# Editing a nanobody against an Acidimicrobiales isomerase-domain protein

A glycine just past the end of a helix was the landmark of this site: with no side chain, it offered a binder only backbone, beside a hydrophobic patch on the neighboring helices. The target was a mycothiol-dependent maleylpyruvate isomerase metal-binding domain-containing protein from an Acidimicrobiales bacterium, possibly just one domain of it.

Target sequence: MAEGTTDDRAATAIAAYGEMRAALIADLAATDDDVAAATIVPACPDWTVTGTVAHLAGVCIDIVEGNLDGVGTAPWADGHVARHAPLGLAALLERWAETAPVIDSLGAAIPAAPAMQLCFDGTTHAHDVRGALDLPGDRDGAGVLVGLDFLALGLDRLVRTRDLPPLALDSPTWHHRTGESTDGGARVEASTFELFRGFGGRRSLDQLRALTWTGDPEPYLGFFDGSPLTPPTEAIEE

Starting nanobody: EVQLVESGGGVVQPGGSLRLSCVASRITYKLNFVAWYRQTPGNQRDWLATILLNGVTSYADSVKGRFTVSRDNAKNTVYLQMNSLRPEDTALYYCRDILNQYWGQGTLVTVSS

Backbone model:
Amino acid sequence: MAEGTTDDRAATAIAAYGEMRAALIADLAATDDDVAAATIVPACPDWTVTGTVAHLAGVCIDIVEGNLDGVGTAPWADGHVARHAPLGLAALLERWAETAPVIDSLGAAIPAAPAMQLCFDGTTHAHDVRGALDLPGDRDGAGVLVGLDFLALGLDRLVRTRDLPPLALDSPTWHHRTGESTDGGARVEASTFELFRGFGGRRSLDQLRALTWTGDPEPYLGFFDGSPLTPPTEAIEE
Amino acid sequence: EVQLVESGGGVVQPGGSLRLSCVASRITYKLNFVAWYRQTPGNQRDWLATILLNGVTSYADSVKGRFTVSRDNAKNTVYLQMNSLRPEDTALYYCRDILNQYWGQGTLVTVSS
Repeated sequence: MAEGTTDDRAATAIAAYGEMRAALIADLAATDDDVAAATIVPACPDWTVTGTVAHLAGVCIDIVEGNLDGVGTAPWADGHVARHAPLGLAALLERWAETAPVIDSLGAAIPAAPAMQLCFDGTTHAHDVRGALDLPGDRDGAGVLVGLDFLALGLDRLVRTRDLPPLALDSPTWHHRTGESTDGGARVEASTFELFRGFGGRRSLDQLRALTWTGDPEPYLGFFDGSPLTPPTEAIEE
Repeated sequence: EVQLVESGGGVVQPGGSLRLSCVASRITYKLNFVAWYRQTPGNQRDWLATILLNGVTSYADSVKGRFTVSRDNAKNTVYLQMNSLRPEDTALYYCRDILNQYWGQGTLVTVSS
């Protein structure tokens, strides 16, 4: 309904990131540092809860400090864990919160796609942590919607570059149509959260196939080919 | 291609002050997300402070209370005011536009008796 410009999308993404950060920090306030350090995140099994929060804080610290070489790569993300996880959860939450004045101001300073990517990454890992600790919440927040808008950019690219028929994605609160508006492709329906987690690489391919599809899902599962978004081999229940 | 140009370095006694300036080599390039760093020989550059176009700032703990980053948007210039200088502040000082990854050649600050 409302039409934003490309510039508006950056501001929206940054605001959504801030809401996600505030919600996660509040919900983790009572989590024991030792529990966080010992709890493996099923969606990122090489990382503990503390390691995942170290990545969340480290992204923002690197932005504030201009340490952007290798942004988005696995070595860069593993570097956050190595450098920051020894601080422990409570200290990491403080460090993450301290970046907020700079991060919150990025909406006027950076293009939409990087802003949406930041929000997608943060919101994805927030839900990885929430799943690992059995602390559900924030599933209908702005971060999930922005994260889906970011994933949609990738789905549009897939359909265009592989010359696929259009894909329609529908949930109660979010809708997207790739490519041309002409019919002849596929449609997937799920809750907003399940679309986000599924196309965000947090559901197995079998879980994705089991969503409500009209048409053949298989060409569109090529979305994950060569992607850092790697569906788990085992189902993730949240 | 844009380069950033630092100026204002020099020799100063401990306890003294200096103000560094950062400008872009092209007049059409608007400084946005600017940070200051310093480097001693054989070491990585250390981050000191960041300032955004809207004036929001952040500081490394080692310089909080002594250094102030500021900007004059009409002159498209970013400043680093350095007060209460110490011998360990002796370094080559750089500014950087973080989003476009442009560096300058640096300006030398020497703090000695």

Every structure and outcome here reflects how a prediction model saw the interface, and none was measured. Numbering runs sequentially along each chain, not by an antibody scheme. Edits were always to the nanobody, and "the reference" means the best design so far.

## Design 1: F33S

Phe33 in CDR1 rested against the target's Ile63, Val102 and Leu106. With serine there, the design ranked far lower. The nanobody could no longer be placed reliably, probably because a small polar side chain left that hydrophobic patch uncovered.

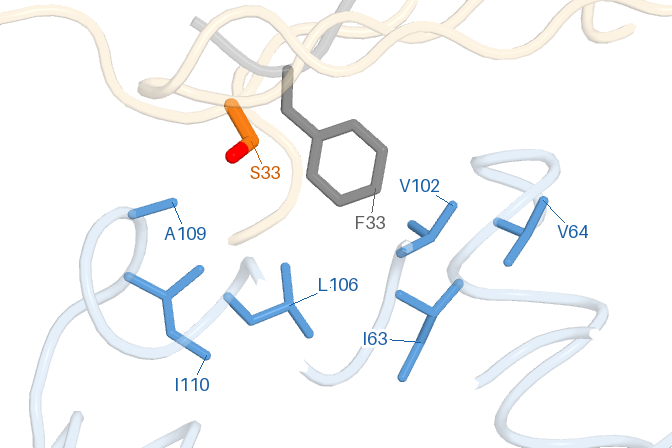
F33S near Ile63, Val102 and Leu106, with the old side chain gray, the new one orange and target residues blue. Throughout, dashed lines are the polar contacts of just the one model drawn; the description keeps to bonds found in a majority of the models.

## Design 2: N54E

Asn54 in CDR2 hydrogen-bonded to the target's Ser105. Glutamate came out ahead in the prediction and entered the reference. It kept the same bond, and its carboxylate may have been a better acceptor for the serine hydroxyl.

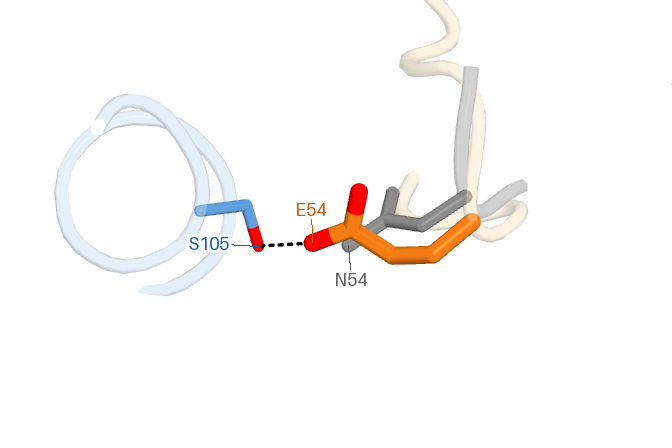
N54E beside the target's Ser105.

## Design 3: L52W, E54Y, V56D, I98V

In CDR2, Leu52 touched the target's Val102 and Ser105, Glu54 bonded to Ser105, and Val56 covered Pro101 and Val102. Ile98 in CDR3 met the target's Gly66. The calculation strongly disfavored the combination and gave no dependable pose. Crowding by the aromatics or charge at 56 was a plausible cause, but neither was isolated.

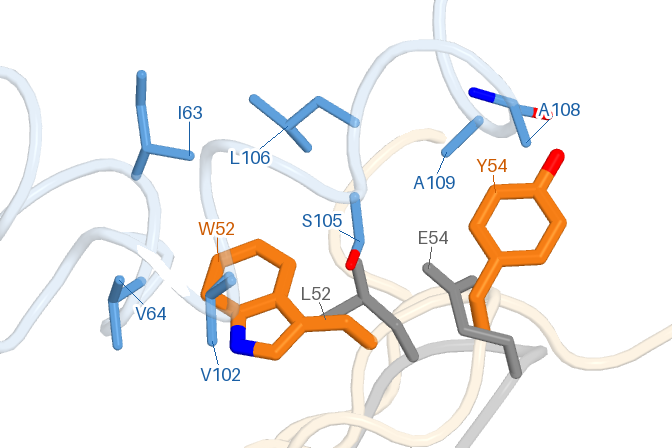
L52W and E54Y overlaid on the earlier pose, near the target's Val102, Ser105 and Leu106.

## Design 4: R96I

Arg96 in CDR3 hydrogen-bonded to the backbone of the target's Gly66. Isoleucine was predicted to destabilize the complex severely. The pose became uncertain, consistent with a shorter, nonpolar side chain being unable to supply that bond.

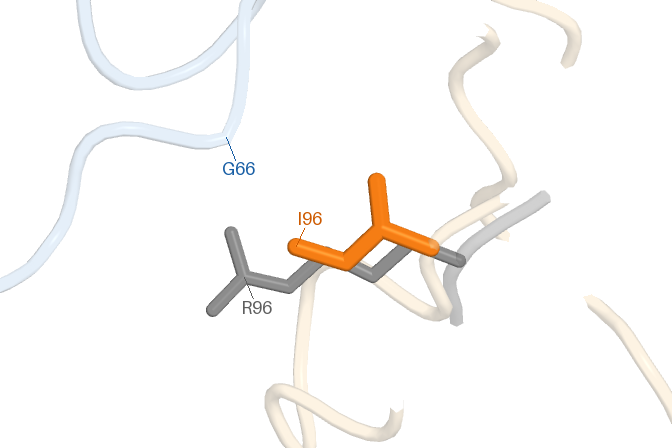
R96I beside the target's Gly66.

## Design 5: V56F

Val56 lay against the target's Pro101 and Val102. The phenylalanine design was predicted to bind much worse. No convincing arrangement emerged, suggesting that the ring was too bulky for this spot.

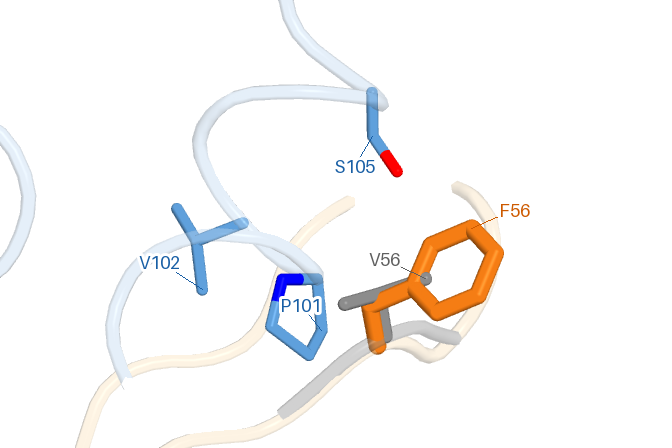
V56F near the target's Pro101, Val102 and Ser105.

## Design 6: I98T

Ile98 leaned on Gly66 in the target's loop. Threonine came out far behind in the prediction. It only grazed the target's Leu68, so a smaller, more polar side chain apparently covered the loop poorly.

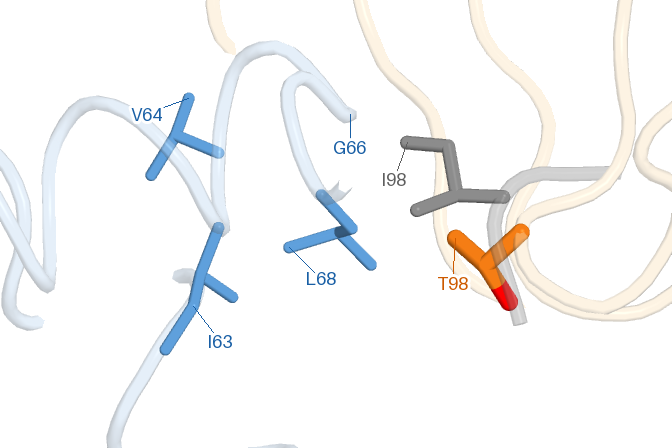
I98T near the target's Gly66 and Leu68.

## Design 7: F33Y

Phe33 spanned the target's Ile63, Val102 and Leu106. Tyrosine ranked about level, and the reference kept phenylalanine. Tyr33 retained Val102 and Leu106 but not Ile63; the shared ring presumably did most of the work.

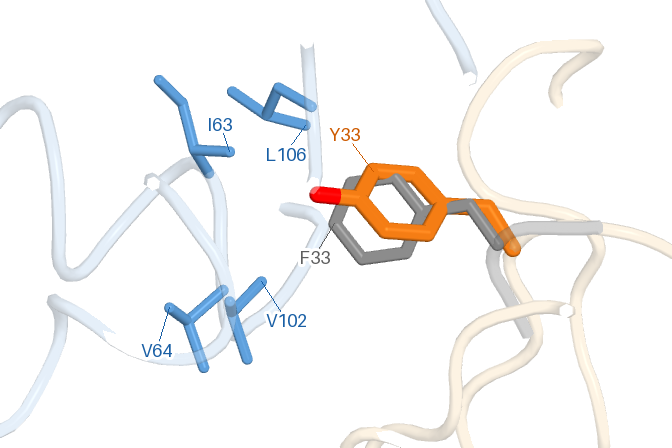
F33Y among the target's Ile63, Val102 and Leu106.

## Design 8: L52M

Leu52 sat against the target's Val102 and Ser105. Methionine was favored by the calculation and carried forward. It touched the same pair, while the nanobody's Leu99 lost contact with the target's Ala109 and Ile110. The contacts did not explain the gain, though a flexible, unbranched chain may have fitted the helix better.

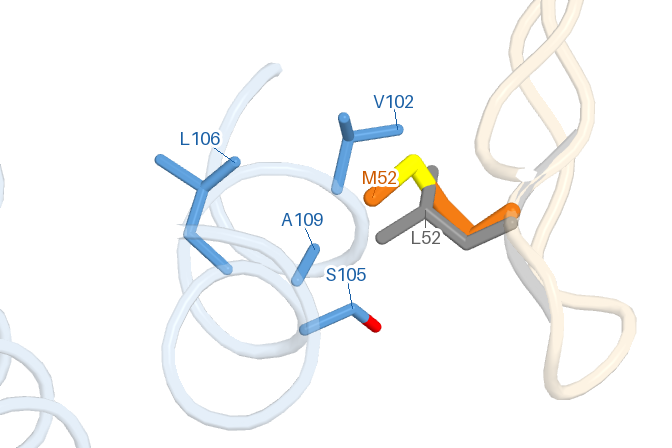
L52M beside the target's Val102, Ser105, Leu106 and Ala109.

## Design 9: N32I

Asn32 in CDR1 only brushed the target's Ala109. The isoleucine design was predicted to bind better and became the reference. Ile32 settled against Ala109, whose methyl group likely suited a hydrocarbon neighbor better than an amide.

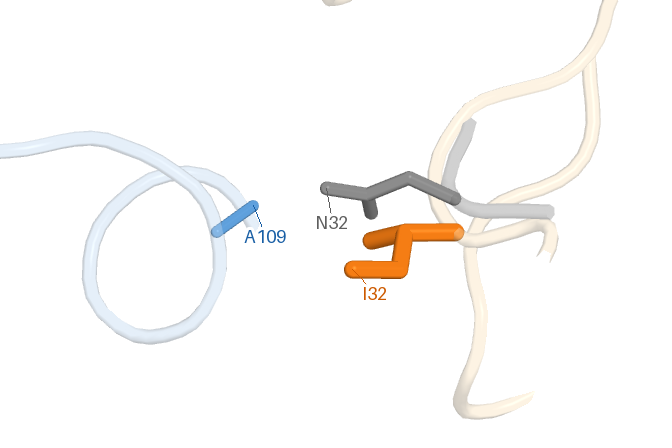
N32I beside the target's Ala109.

## Design 10: L53E, E54N, S58A, I98V

In CDR2, Leu53 had no lasting target contact, Glu54 bonded to the target's Ser105, and Ser58 skimmed its Val64 and Val102. Ile98 rested on the target's Gly66. The design ranked higher, and all four edits were kept.

Glu53 stayed off the target, the restored Asn54 held Ser105, and Ala58 remained peripheral. Val98 reached both Gly66 and Leu68, and the nanobody's Leu99 regained Ala109. Better CDR3 packing may have helped, but no single edit could be credited.

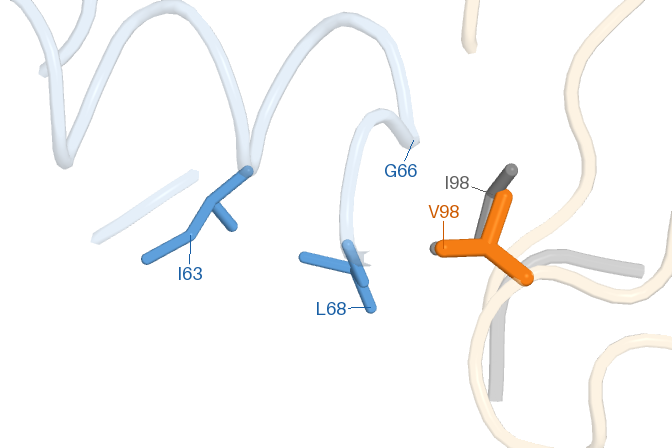
I98V near the target's Ile63, Gly66 and Leu68.

## Design 11: T28S, Y29S, F33R, M52L

Thr28 and Tyr29 in CDR1 made no consistent target contact. Phe33 now touched the target's Ile63 and Leu106, and Met52 its Val102 and Ser105. This set fell far behind in the prediction.

Neither the serines nor Arg33 engaged the target steadily, Leu52 kept only Val102, and the nanobody's Ile32 and Leu99 both lost Ala109. Putting a charge in place of the ring was a likely contributor, though untested alone.

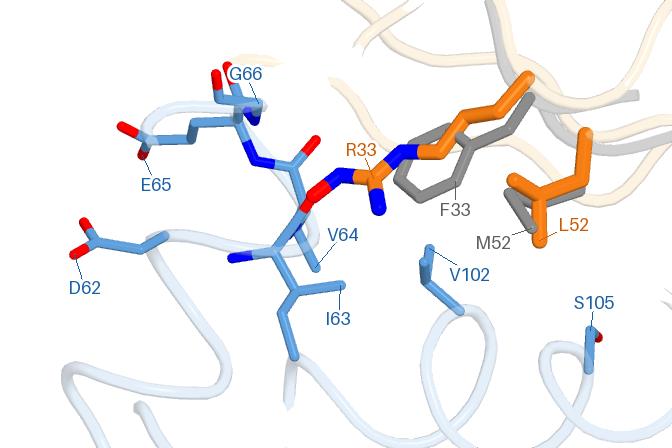
F33R and M52L near the target's Ile63, Val102 and Ser105.

## Design 12: F33L, M52T, V56F, R96L

Phe33, Met52 and Val56 covered the target's helices, while Arg96 bonded to its Gly66 backbone. Together the edits were predicted to destabilize the complex greatly.

Leu33 shifted to the target's Val102, Thr52 kept Val102 and Ser105, Phe56 held only Pro101, and Leu96 touched Gly66 without the bond. Elsewhere in the nanobody, Thr50 gained packing against Val64 and Gln101 bonded to Gly66's backbone, but Asn54 lost Ser105 and Leu99 lost Ala109. The new contacts apparently could not replace the old.

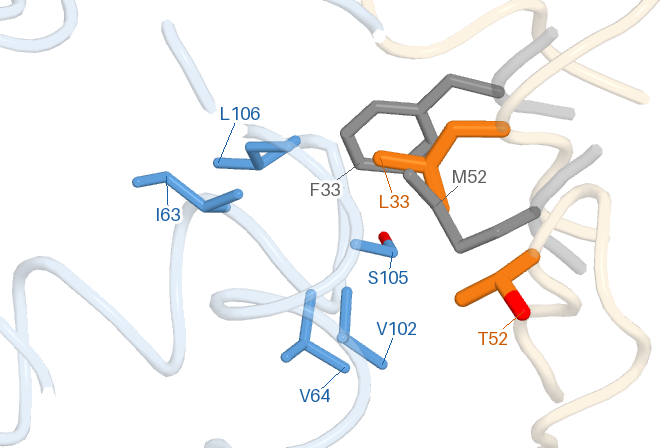
F33L and M52T near the target's Ile63, Val102, Ser105 and Leu106.

## Design 13: I32V, F33Y, T50D, R96G

Ile32 met the target's Ala109, and Phe33 its Ile63 and Leu106. Thr50 in CDR2 and Arg96 bonded to the target's backbone at Val64 and Gly66, respectively. The design ranked much lower and had no trustworthy pose. Since F33Y alone had been tolerated, suspicion fell on the other edits, especially those replacing both backbone partners.

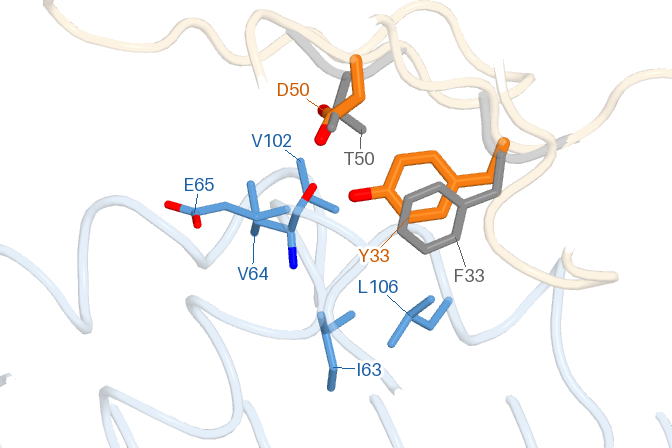
F33Y and T50D overlaid on the earlier pose, near the target's Ile63, Val64 and Leu106.

## Design 14: I32L, F33W, T50V, V56I

Ile32, Phe33 and Val56 made nonpolar contacts with the target's helices, and Thr50 bonded to its Val64 backbone. The calculation heavily disfavored this set, leaving the binding geometry unresolved. Valine lacks threonine's hydroxyl and tryptophan needs more room than phenylalanine, so either might have contributed.

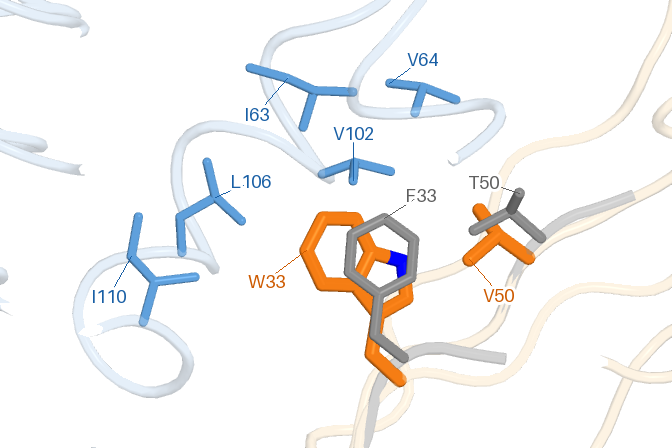
F33W and T50V near the target's Ile63, Val64 and Leu106.

## Design 15: F33R, M52L, N54D, V56D

Phe33 touched the target's Ile63 and Leu106, while Met52, Asn54 and Val56 lined its helix at Pro101, Val102 and Ser105. The design was predicted to bind far worse. It found no well-defined position, perhaps because three new charges faced a largely nonpolar surface.

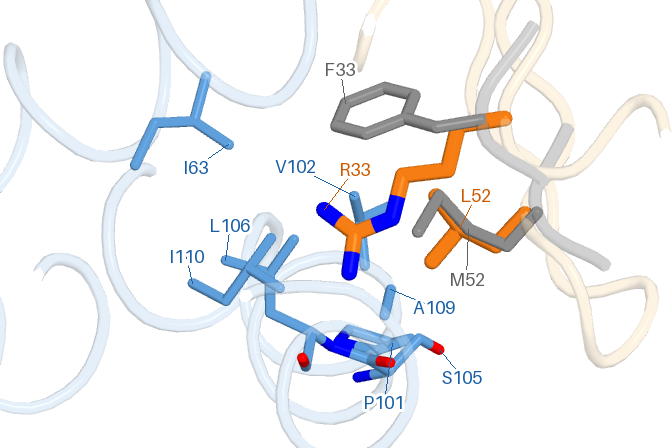
F33R and M52L overlaid on the earlier pose, near the target's Ile63, Val102 and Leu106.

## Design 16: T50M

Thr50 hydrogen-bonded to the backbone of the target's Val64. Methionine ranked far lower. It traded that bond for contact with the target's Val102, while Phe33 lost Leu106 and Met52 lost Val102. The longer side chain seemed to displace its neighbors as well as remove a hydroxyl.

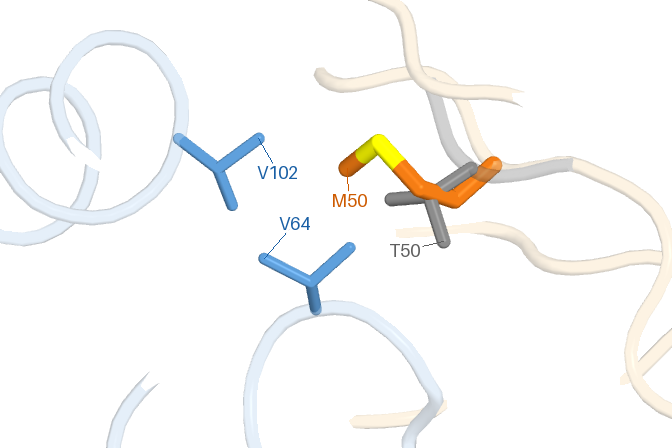
T50M near the target's Val64 and Val102.

## Design 17: A58G

Ala58 made glancing contact with the target's Val64 and Val102. Glycine came out behind in the prediction. It had no persistent contact, and either the missing methyl or a looser backbone could have been responsible.

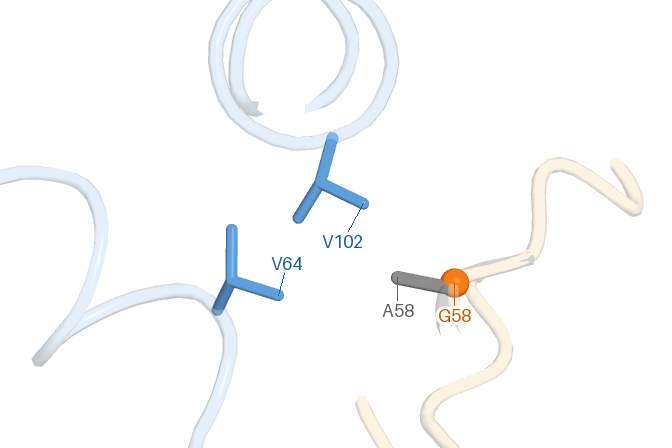
A58G near the target's Val64 and Val102.

## The best design and what the target wanted

Design 10 was the best overall and ranked far higher than the start, with a confidently predicted interface. It carried N32I, L52M, L53E, S58A and I98V, with position 54 back at asparagine.

Its sequence: EVQLVESGGGVVQPGGSLRLSCVASRITYKLIFVAWYRQTPGNQRDWLATIMENGVTAYADSVKGRFTVSRDNAKNTVYLQMNSLRPEDTALYYCRDVLNQYWGQGTLVTVSS

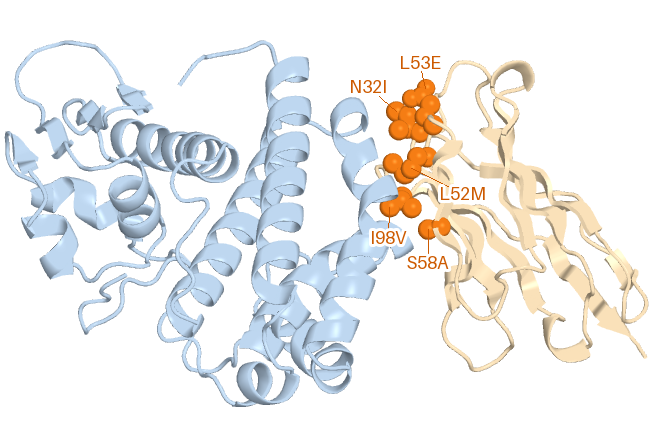
The whole final complex, with the target pale blue, the nanobody pale orange and side chains that differ from the start as orange spheres.

The predictions favored nonpolar side chains of the appropriate size over the target's helices: Phe33 on Ile63 and Leu106 (with tyrosine tolerated), Met52 on Val102 and Ser105, compact Val56 on Pro101 and Val102, and Ile32 on Ala109. In CDR3, they favored valine or isoleucine at 98 against the target's Gly66 loop.

They also favored hydrogen bonds to the target's backbone, from Thr50 to Val64 and from Arg96 to Gly66, along with asparagine or glutamate at 54 for Ser105. The nanobody's Tyr37, Trp47 and Leu99 contacted the target too, but were never edited.

The calculation disfavored small polar residues at 33 or 98, extra bulk at 50 or 56, glycine at 58, and giving up the backbone bond at 50 or 96. Charges at 33, 50 or 56 also looked unfavorable, although they appeared only alongside other edits.